# Side-chain replacements in a minibinder for the acetolactate synthase small subunit

This site on the acetolactate synthase small subunit from Clostridiaceae poses a mixed chemical problem: a strand edge with exposed backbone groups lies beside a partly hydrophobic helix, with acidic and basic residues around both. The structures and binding outcomes described here all come from computational prediction, not measurement.

Target sequence: MSRTLLAFVNNEPEVLMRVTGLLRRKGLDIKHISMGESKTPAVAYLVTTLTGENQDINQAIHQMNKLIDVYRVDEIAYGFNAEQFWALADENLTAMGPM

The 72-residue starting binder: QGLAIVFAKTPNGNYYFEIGEDLDKEEAKKIAEENGQTEKYEKLNEELEKSADLSRTDRIVAVVAAFVRLYQ

Structure prediction before any mutation:
């Protein structure tokens, strides 16, 4: 069974490497992973779809939340894309960008 | 093959990186060209080809490491 995670992270490429390394060390199968910056340049969204044992995925979520450059991890429906990520990041600023 | 890469970076520094199955490789190449990122895109695909014998996760780890180096 696959599960999809949305993480709000520091906008630094090294975060992507830390997260993929963590997931690999947990023995999880990464089906899909993406990272893109939000309309707020310091924040990026990282989305990953994982297959593996639920216990391992739950522990990976816990470990991801312990990373200093990961602010929050949510579980979401599969198929979330970059446009949806940027909309979430900018919910208080409107969809029209800076005003 | 199964895995494909999407990468886009605008002049003002906005970027999007993605690797996974069921991505449109022709559209991904077009996006890289339209954003002036063809050389980096090709280097990432070289890493994907070199890792063809690895597990899906190990291939993704390798490509992500290459992405971090190239984004630098």
């Amino acid at each position: 069974m696959s599960r999809t995670l949305l993480a709000f992270v520091n906008n630094e490429p090294e975060v992507l490497m830390r997260v993929t390394g963590l997931l690999r060390r947990k023995g999880l199968d990464i089906k899909h992973i993406s990272m893109g910056e939000s309309k707020t340049p310091a924040v990026a969204y990282l989305v990953t779809t994982l297959t593996g044992e639920n216990q391992d995925i739950n522990q990976a979520i816990h470990q991801m939340n312990k990373l200093i450059d990961v602010y929050r991890v949510d579980e979401i429906a599969y198929g979330f894309n970059a446009e949806q990520f940027w909309a979430l990041a900018d919910e208080n600023l409107t969809a029209m960008g800076p005003m | 093959q199964g895995l494909a890469i999407v990468f886009a970076k605008t002049p003002n520094g906005n970027y999007y990186f993605e690797i996974g199955e069921d991505l449109d490789k022709e559209e991904a190449k077009k996006i890289a060209e339209e954003n002036g990122q063809t050389e980096k895109y090709e280097k990432l695909n070289e890493e994907l080809e070199k890792s063809a014998d690895l597990s899906r996760t190990d291939r993704i780890v390798a490509v992500v490491a290459a992405f971090v180096r190239l984004y630098q």

Each round is compared with the baseline, the best design so far. Replacements are always in the binder.

Round 1. With tyrosine 16 to arginine, glutamate 18 to serine and isoleucine 19 to tyrosine introduced, predicted affinity falls sharply. On the binder's second strand, Arg16 gains a salt bridge to target Asp90, but Ser18 loses the hydrogen bond to target His32. Tyr19 keeps its backbone pairing, and no single replacement can be blamed.

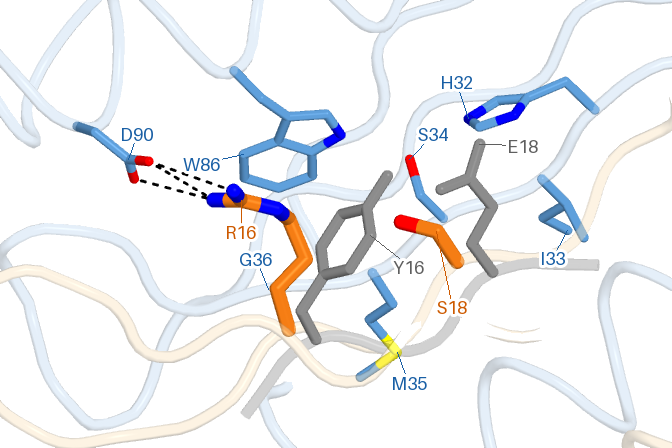
Tyrosine 16 to arginine and glutamate 18 to serine near target His32 and Asp90, with old side chains gray, new ones orange and target residues blue. These views use one predicted model apiece and draw its polar contacts as dashes; the text counts only contacts that most of the models share.

Round 2. For the variant with isoleucine 19 to leucine, arginine 56 to isoleucine and phenylalanine 67 to tryptophan, modelled engagement fades markedly. Arg56, on the binder's third helix, forms a salt bridge with target Asp29 and a hydrogen bond to the backbone of target Ile30. Isoleucine can make neither, a plausible cause since the other replacements keep their contacts.

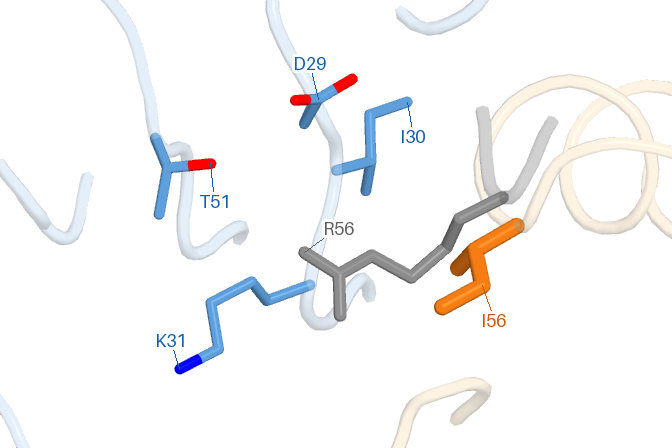
Arginine 56 to isoleucine near target Asp29, Ile30 and Lys31.

Round 3. In the variant with glycine 13 to serine, glycine 20 to phenylalanine and valine 61 to arginine, the computed interaction is greatly weakened. Where valine packs against target Arg24, Arg61 brings a like charge. Binder Glu21, next to the bulky Phe20, also loses its backbone pairing with target Lys31. These costs may outweigh the new hydrogen bonds from Ser13 and Arg61.

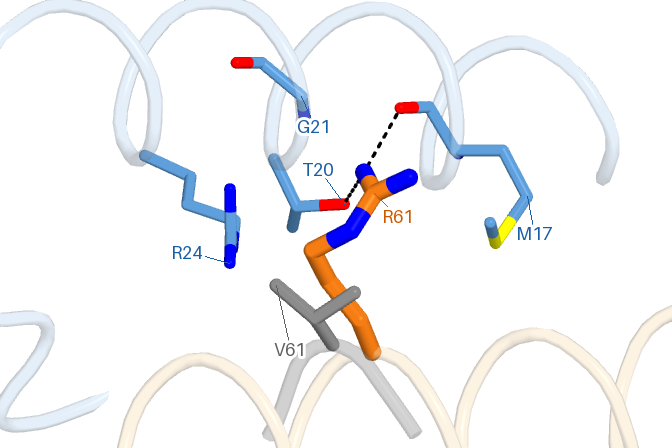
Valine 61 to arginine near target Met17, Thr20 and Arg24.

Round 4. The binding prediction for alanine 8 to valine, tyrosine 16 to phenylalanine and threonine 57 to aspartate is a loss. Asp57 gives up threonine's hydrogen bonds to the target backbone at Leu28 and Ile30, and sits near target Asp29, whose salt bridge disappears. Repulsion plausibly outweighs the wider packing of Phe16, while Val8 makes no lasting contact.

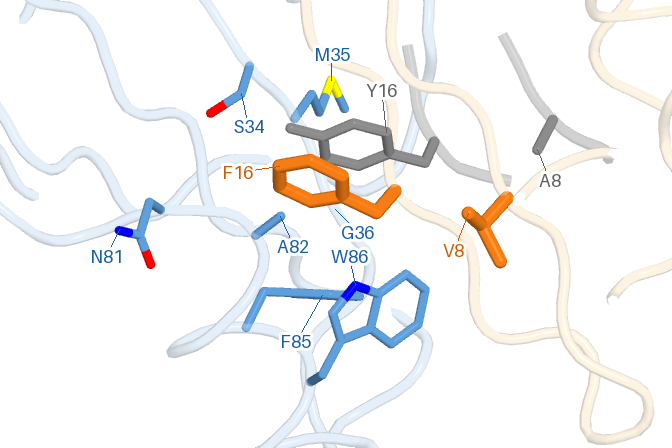
Tyrosine 16 to phenylalanine and alanine 8 to valine, with target Ser34, Phe85 and Trp86.

Round 5. With phenylalanine 17 to isoleucine, glutamate 18 to phenylalanine and valine 61 to glutamine introduced, predicted affinity falls. Ile17 stays paired with the target strand but no longer reaches target Leu16. Phe18 trades the hydrogen bond to target His32 for broader packing, and a new bond from Gln61 to the target backbone apparently does not compensate.

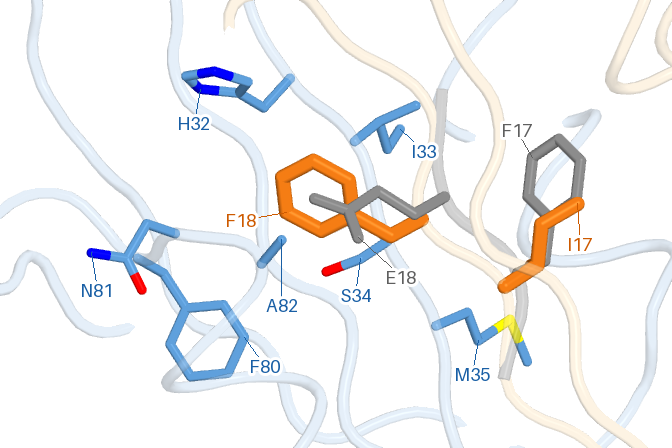
Glutamate 18 to phenylalanine and phenylalanine 17 to isoleucine near target His32, Ser34 and Met35.

Round 6. For the variant with asparagine 14 to arginine and tyrosine 15 to tryptophan, modelled engagement remains about steady. Arg14 adds a salt bridge to target Asp90, and Trp15 adds backbone pairing with target Glu37. The contacts do not explain why no gain follows.

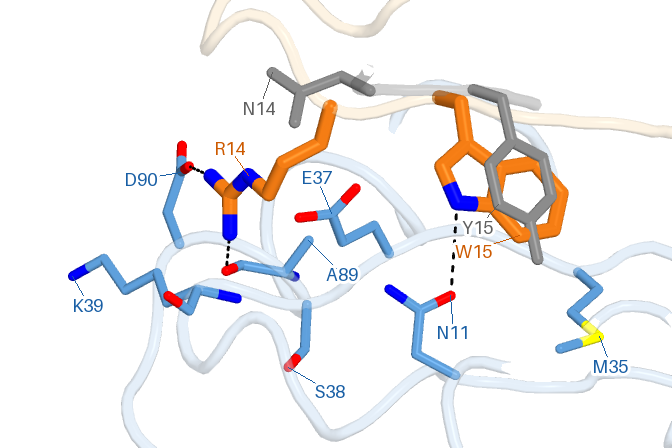
Asparagine 14 to arginine and tyrosine 15 to tryptophan near target Glu37 and Asp90.

Round 7. In the variant with glutamate 21 to aspartate, arginine 56 to lysine and isoleucine 60 to arginine, the computed interaction is much weakened. Asp21 retains its backbone pairing and Arg60 bonds to the backbone of target Ile30, but Lys56 has no stable partner. Charge alone seems a poor substitute for arginine's reach and branched hydrogen-bonding group.

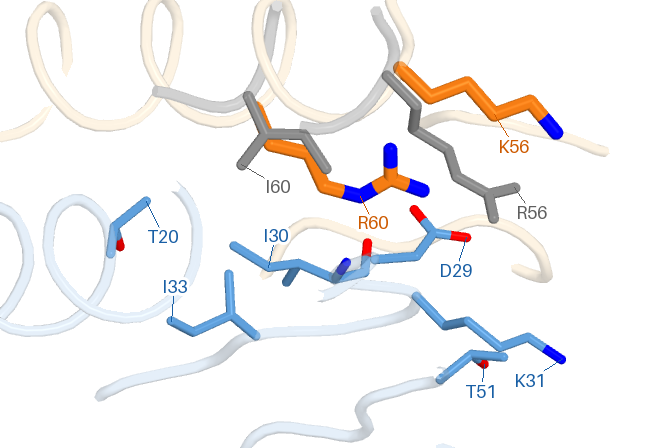
Isoleucine 60 to arginine and arginine 56 to lysine near target Asp29 and Ile30.

Round 8. The binding prediction for tyrosine 15 to tryptophan and alanine 65 to glutamate is essentially no change. Trp15 again pairs with target Glu37, and Glu65 rests against target Met17, which alanine only grazes. Both positions appear tolerant here.

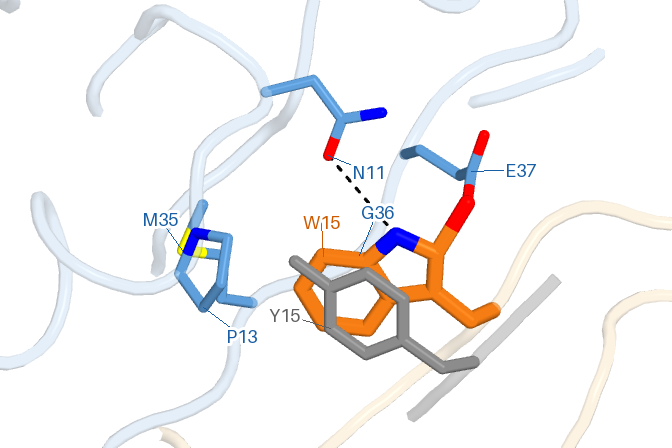
Tyrosine 15 to tryptophan near target Asn11, Met35 and Glu37.

Round 9. With tyrosine 16 to glutamine and glycine 20 to serine introduced, predicted affinity drops. Gln16 loses the ring's packing against target Ser34 and Ala82. Ser20 meets target His32, but the neighboring backbone bond to target Lys31 is lost, as in round 3. A side chain at position 20 may disturb the end of the strand.

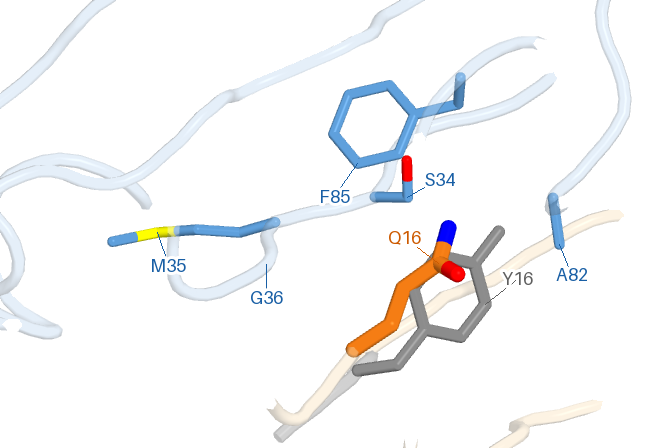
Tyrosine 16 to glutamine near target Ser34 and Ala82.

Round 10. For the variant with glutamate 18 to tyrosine and valine 64 to methionine, modelled engagement fades steeply. Tyr18 reaches target Phe85 but forfeits the hydrogen bond to target His32, while the longer Met64 shifts from target Met17 to Thr20. Pairing with target Lys31 also goes, suggesting that the added bulk changes how the binder sits.

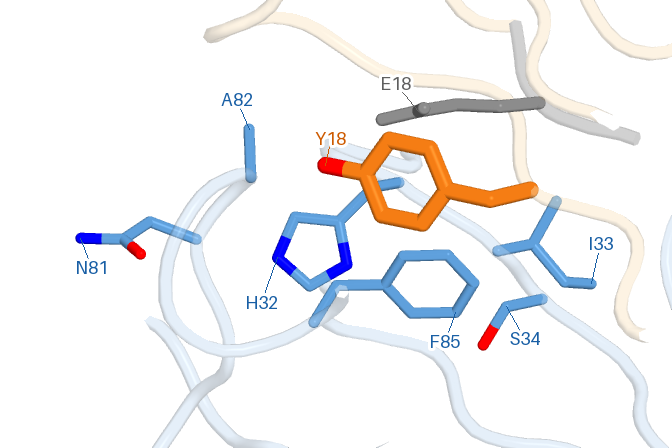
Glutamate 18 to tyrosine near target His32, Ser34 and Phe85.

Round 11. In the variant with isoleucine 19 to phenylalanine and isoleucine 60 to phenylalanine, the computed interaction is weakened. Phe19 keeps its backbone pairing, and Phe60 spreads from target Ile30 along to Ile33. Binder Thr57 loses its hydrogen bond to target Ile30, so the rings may crowd this corner.

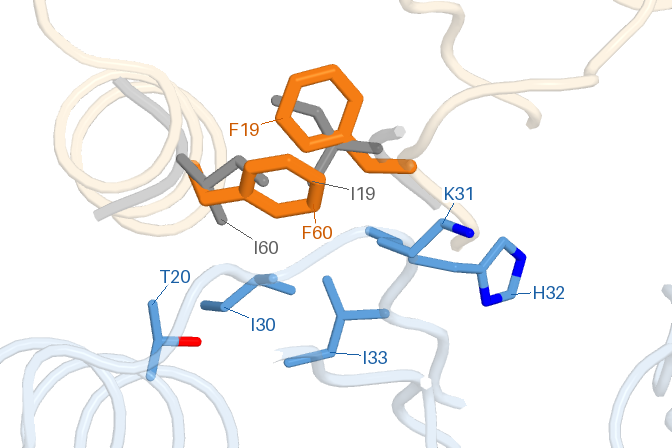
Isoleucines 19 and 60 to phenylalanine near target Ile30 and Ile33.

Round 12. The binding prediction for asparagine 14 to arginine, tyrosine 15 to tryptophan and tyrosine 71 to methionine is a gain, and all three enter the baseline. The salt bridge to target Asp90 and pairing with target Glu37 recur from round 6. Only Met71 distinguishes the two variants, so it appears to tip the balance in this background. Like tyrosine, it lies against target Pro13, which leaves the reason unclear.

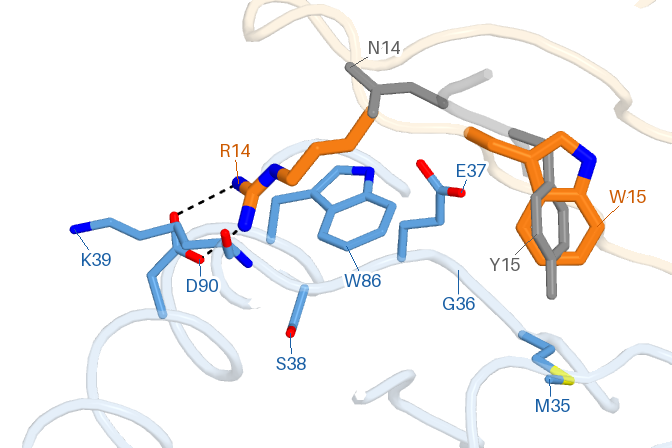
Asparagine 14 to arginine and tyrosine 15 to tryptophan near target Glu37, Trp86 and Asp90.

Round 13. With tyrosine 16 to arginine and tyrosine 41 to tryptophan introduced, predicted affinity rises, and both are carried forward. Arg16 gives up some packing but stays against target Trp86 and takes over the salt bridge to target Asp90 from binder Arg14. A long cation suits such an aromatic and acidic patch, although Arg16 also features in the large loss of round 1, with different neighbors. Trp41, on the binder's second helix, has no lasting target contact but could contribute indirectly.

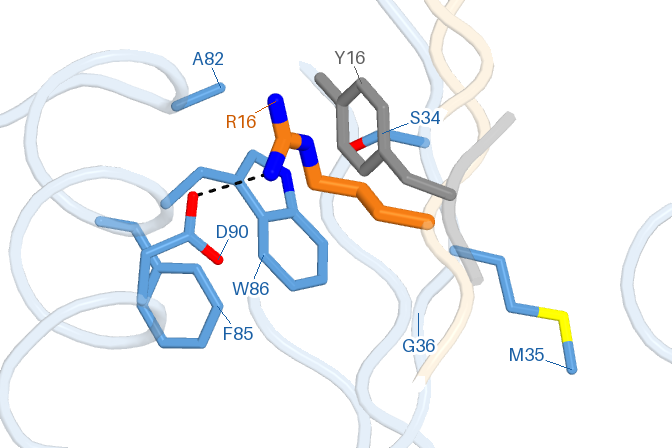
Tyrosine 16 to arginine near target Trp86 and Asp90.

Round 14. For the variant with glutamate 49 to asparagine and lysine 50 to arginine, modelled engagement stays roughly level. Neither position on the second helix holds on to the target before or after.

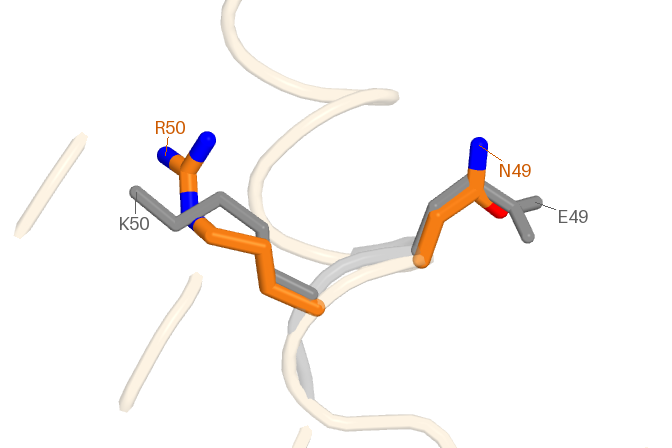
Glutamate 49 to asparagine and lysine 50 to arginine, with no target residue near enough to draw.

Round 15. In the variant with glycine 20 to serine, alanine 65 to glutamate and glutamine 72 to asparagine, the computed interaction is weakened. Glu65 stays on target Met17, Asn72 bonds to target Glu14, and Ser20 bonds to the backbone of target Lys31. However, binder Glu21 and Glu18 lose their bonds to target Lys31 and His32, again suggesting that position 20 is best left as glycine.

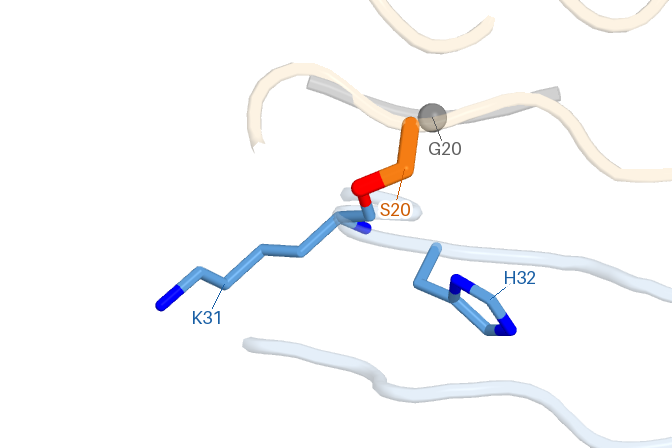
Glycine 20 to serine near target Lys31 and His32.

Round 16. The binding prediction for glutamate 18 to tyrosine, arginine 56 to asparagine and valine 68 to aspartate is a loss. Tyr18 drops the hydrogen bond to target His32, and the short Asn56 loses target Asp29 and Ile30. Asp68 bonds to the backbone of target Glu14 but leaves target Pro13. Any of these could contribute.

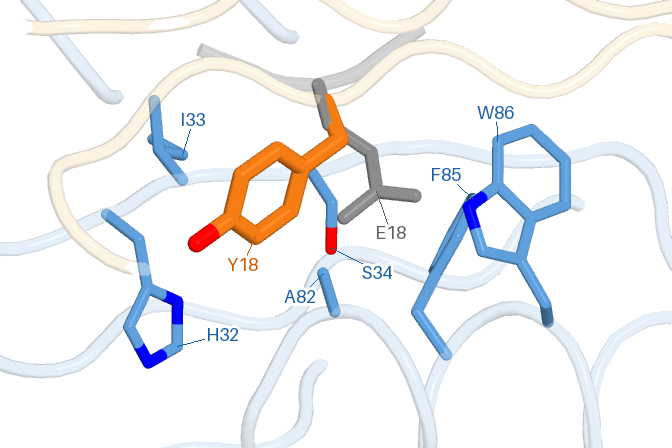
Glutamate 18 to tyrosine near target His32, Ala82 and Phe85.

Round 17. With arginine 14 to lysine, arginine 56 to threonine and valine 64 to tyrosine introduced, predicted affinity falls sharply. Lys14 retains only target Glu37, and the salt bridges to target Asp29 and Asp90 vanish. The large Tyr64 reaches target Pro13 while binder Val61 leaves target Arg24, perhaps because the helix is displaced.

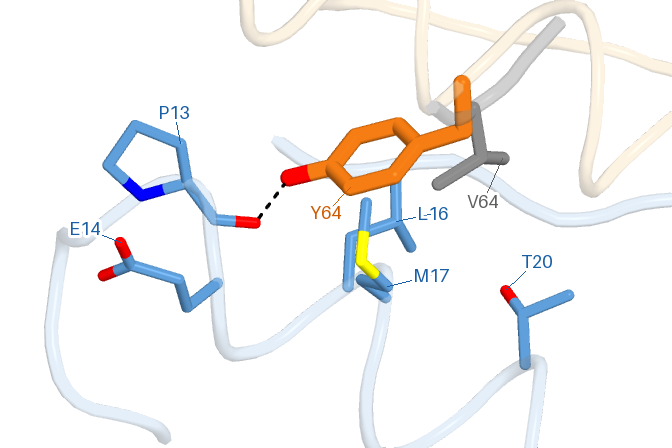
Valine 64 to tyrosine near target Pro13, Leu16 and Met17.

Round 18. For the variant with phenylalanine 17 to valine, isoleucine 60 to methionine and valine 68 to asparagine, modelled engagement fades. Met60 keeps target Ile30, and Asn68 adds a bond to the backbone of target Glu14. Val17 no longer touches target Leu16, echoing round 5, so reduced hydrophobic cover is a plausible cost.

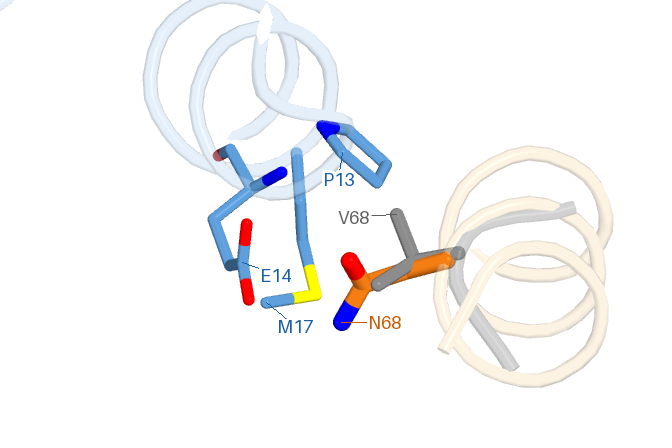
Valine 68 to asparagine near target Pro13, Glu14 and Met17.

Round 19. In the variant with tryptophan 15 to tyrosine, glutamate 21 to aspartate and alanine 65 to leucine, the computed interaction is roughly preserved, and the baseline stands. Backbone pairing with target Glu37 and Lys31 survives, and Leu65 still meets target Met17, which may explain the tolerance.

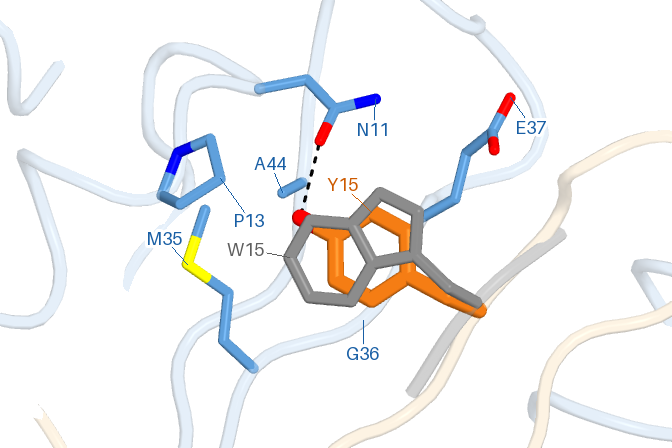
Tryptophan 15 to tyrosine near target Asn11, Gly36 and Glu37.

The best design overall comes from round 13 and carries Arg14, Trp15, Arg16, Trp41 and Met71. It is predicted to bind better than the start, with a confidently modelled interface.

Final sequence: QGLAIVFAKTPNGRWRFEIGEDLDKEEAKKIAEENGQTEKWEKLNEELEKSADLSRTDRIVAVVAAFVRLMQ

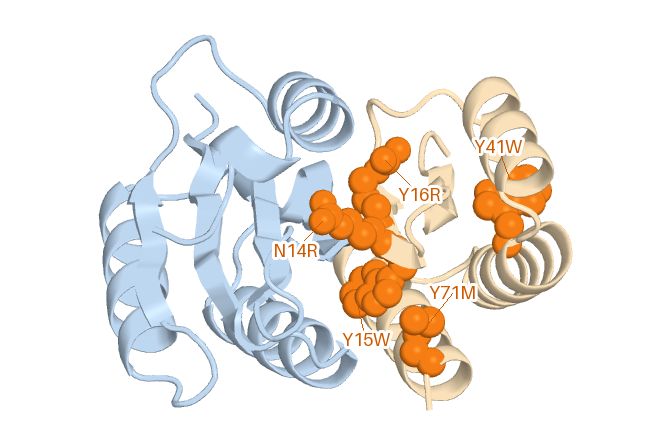
The final complex, with the target pale blue, the binder pale orange and side chains that differ from the start as orange spheres.

The predictions favor a binder strand that pairs through positions 15, 17, 19 and 21 with target Glu37, Met35, Ile33 and Lys31. Side-chain preferences are inferred from grouped replacements. They point to an aromatic ring at 15, phenylalanine at 17 to cover target Leu16, glutamate at 18 for target His32, and glycine at 20. Arginines at 14 and 16 suit the patch around target Glu37, Trp86 and Asp90.

On the binder's third helix, the predictions favor Arg56 for target Asp29, neutral Thr57 beside it and Asp58, never varied, opposite target Arg24. Compact hydrophobic side chains fit at 60, 61, 64 and 68, with methionine at 71. Designs are expected to fare worse when they give up Arg56, put like charges beside target Arg24 or Asp29, or add bulk at binder positions 20, 60 or 64, even when new contacts appear.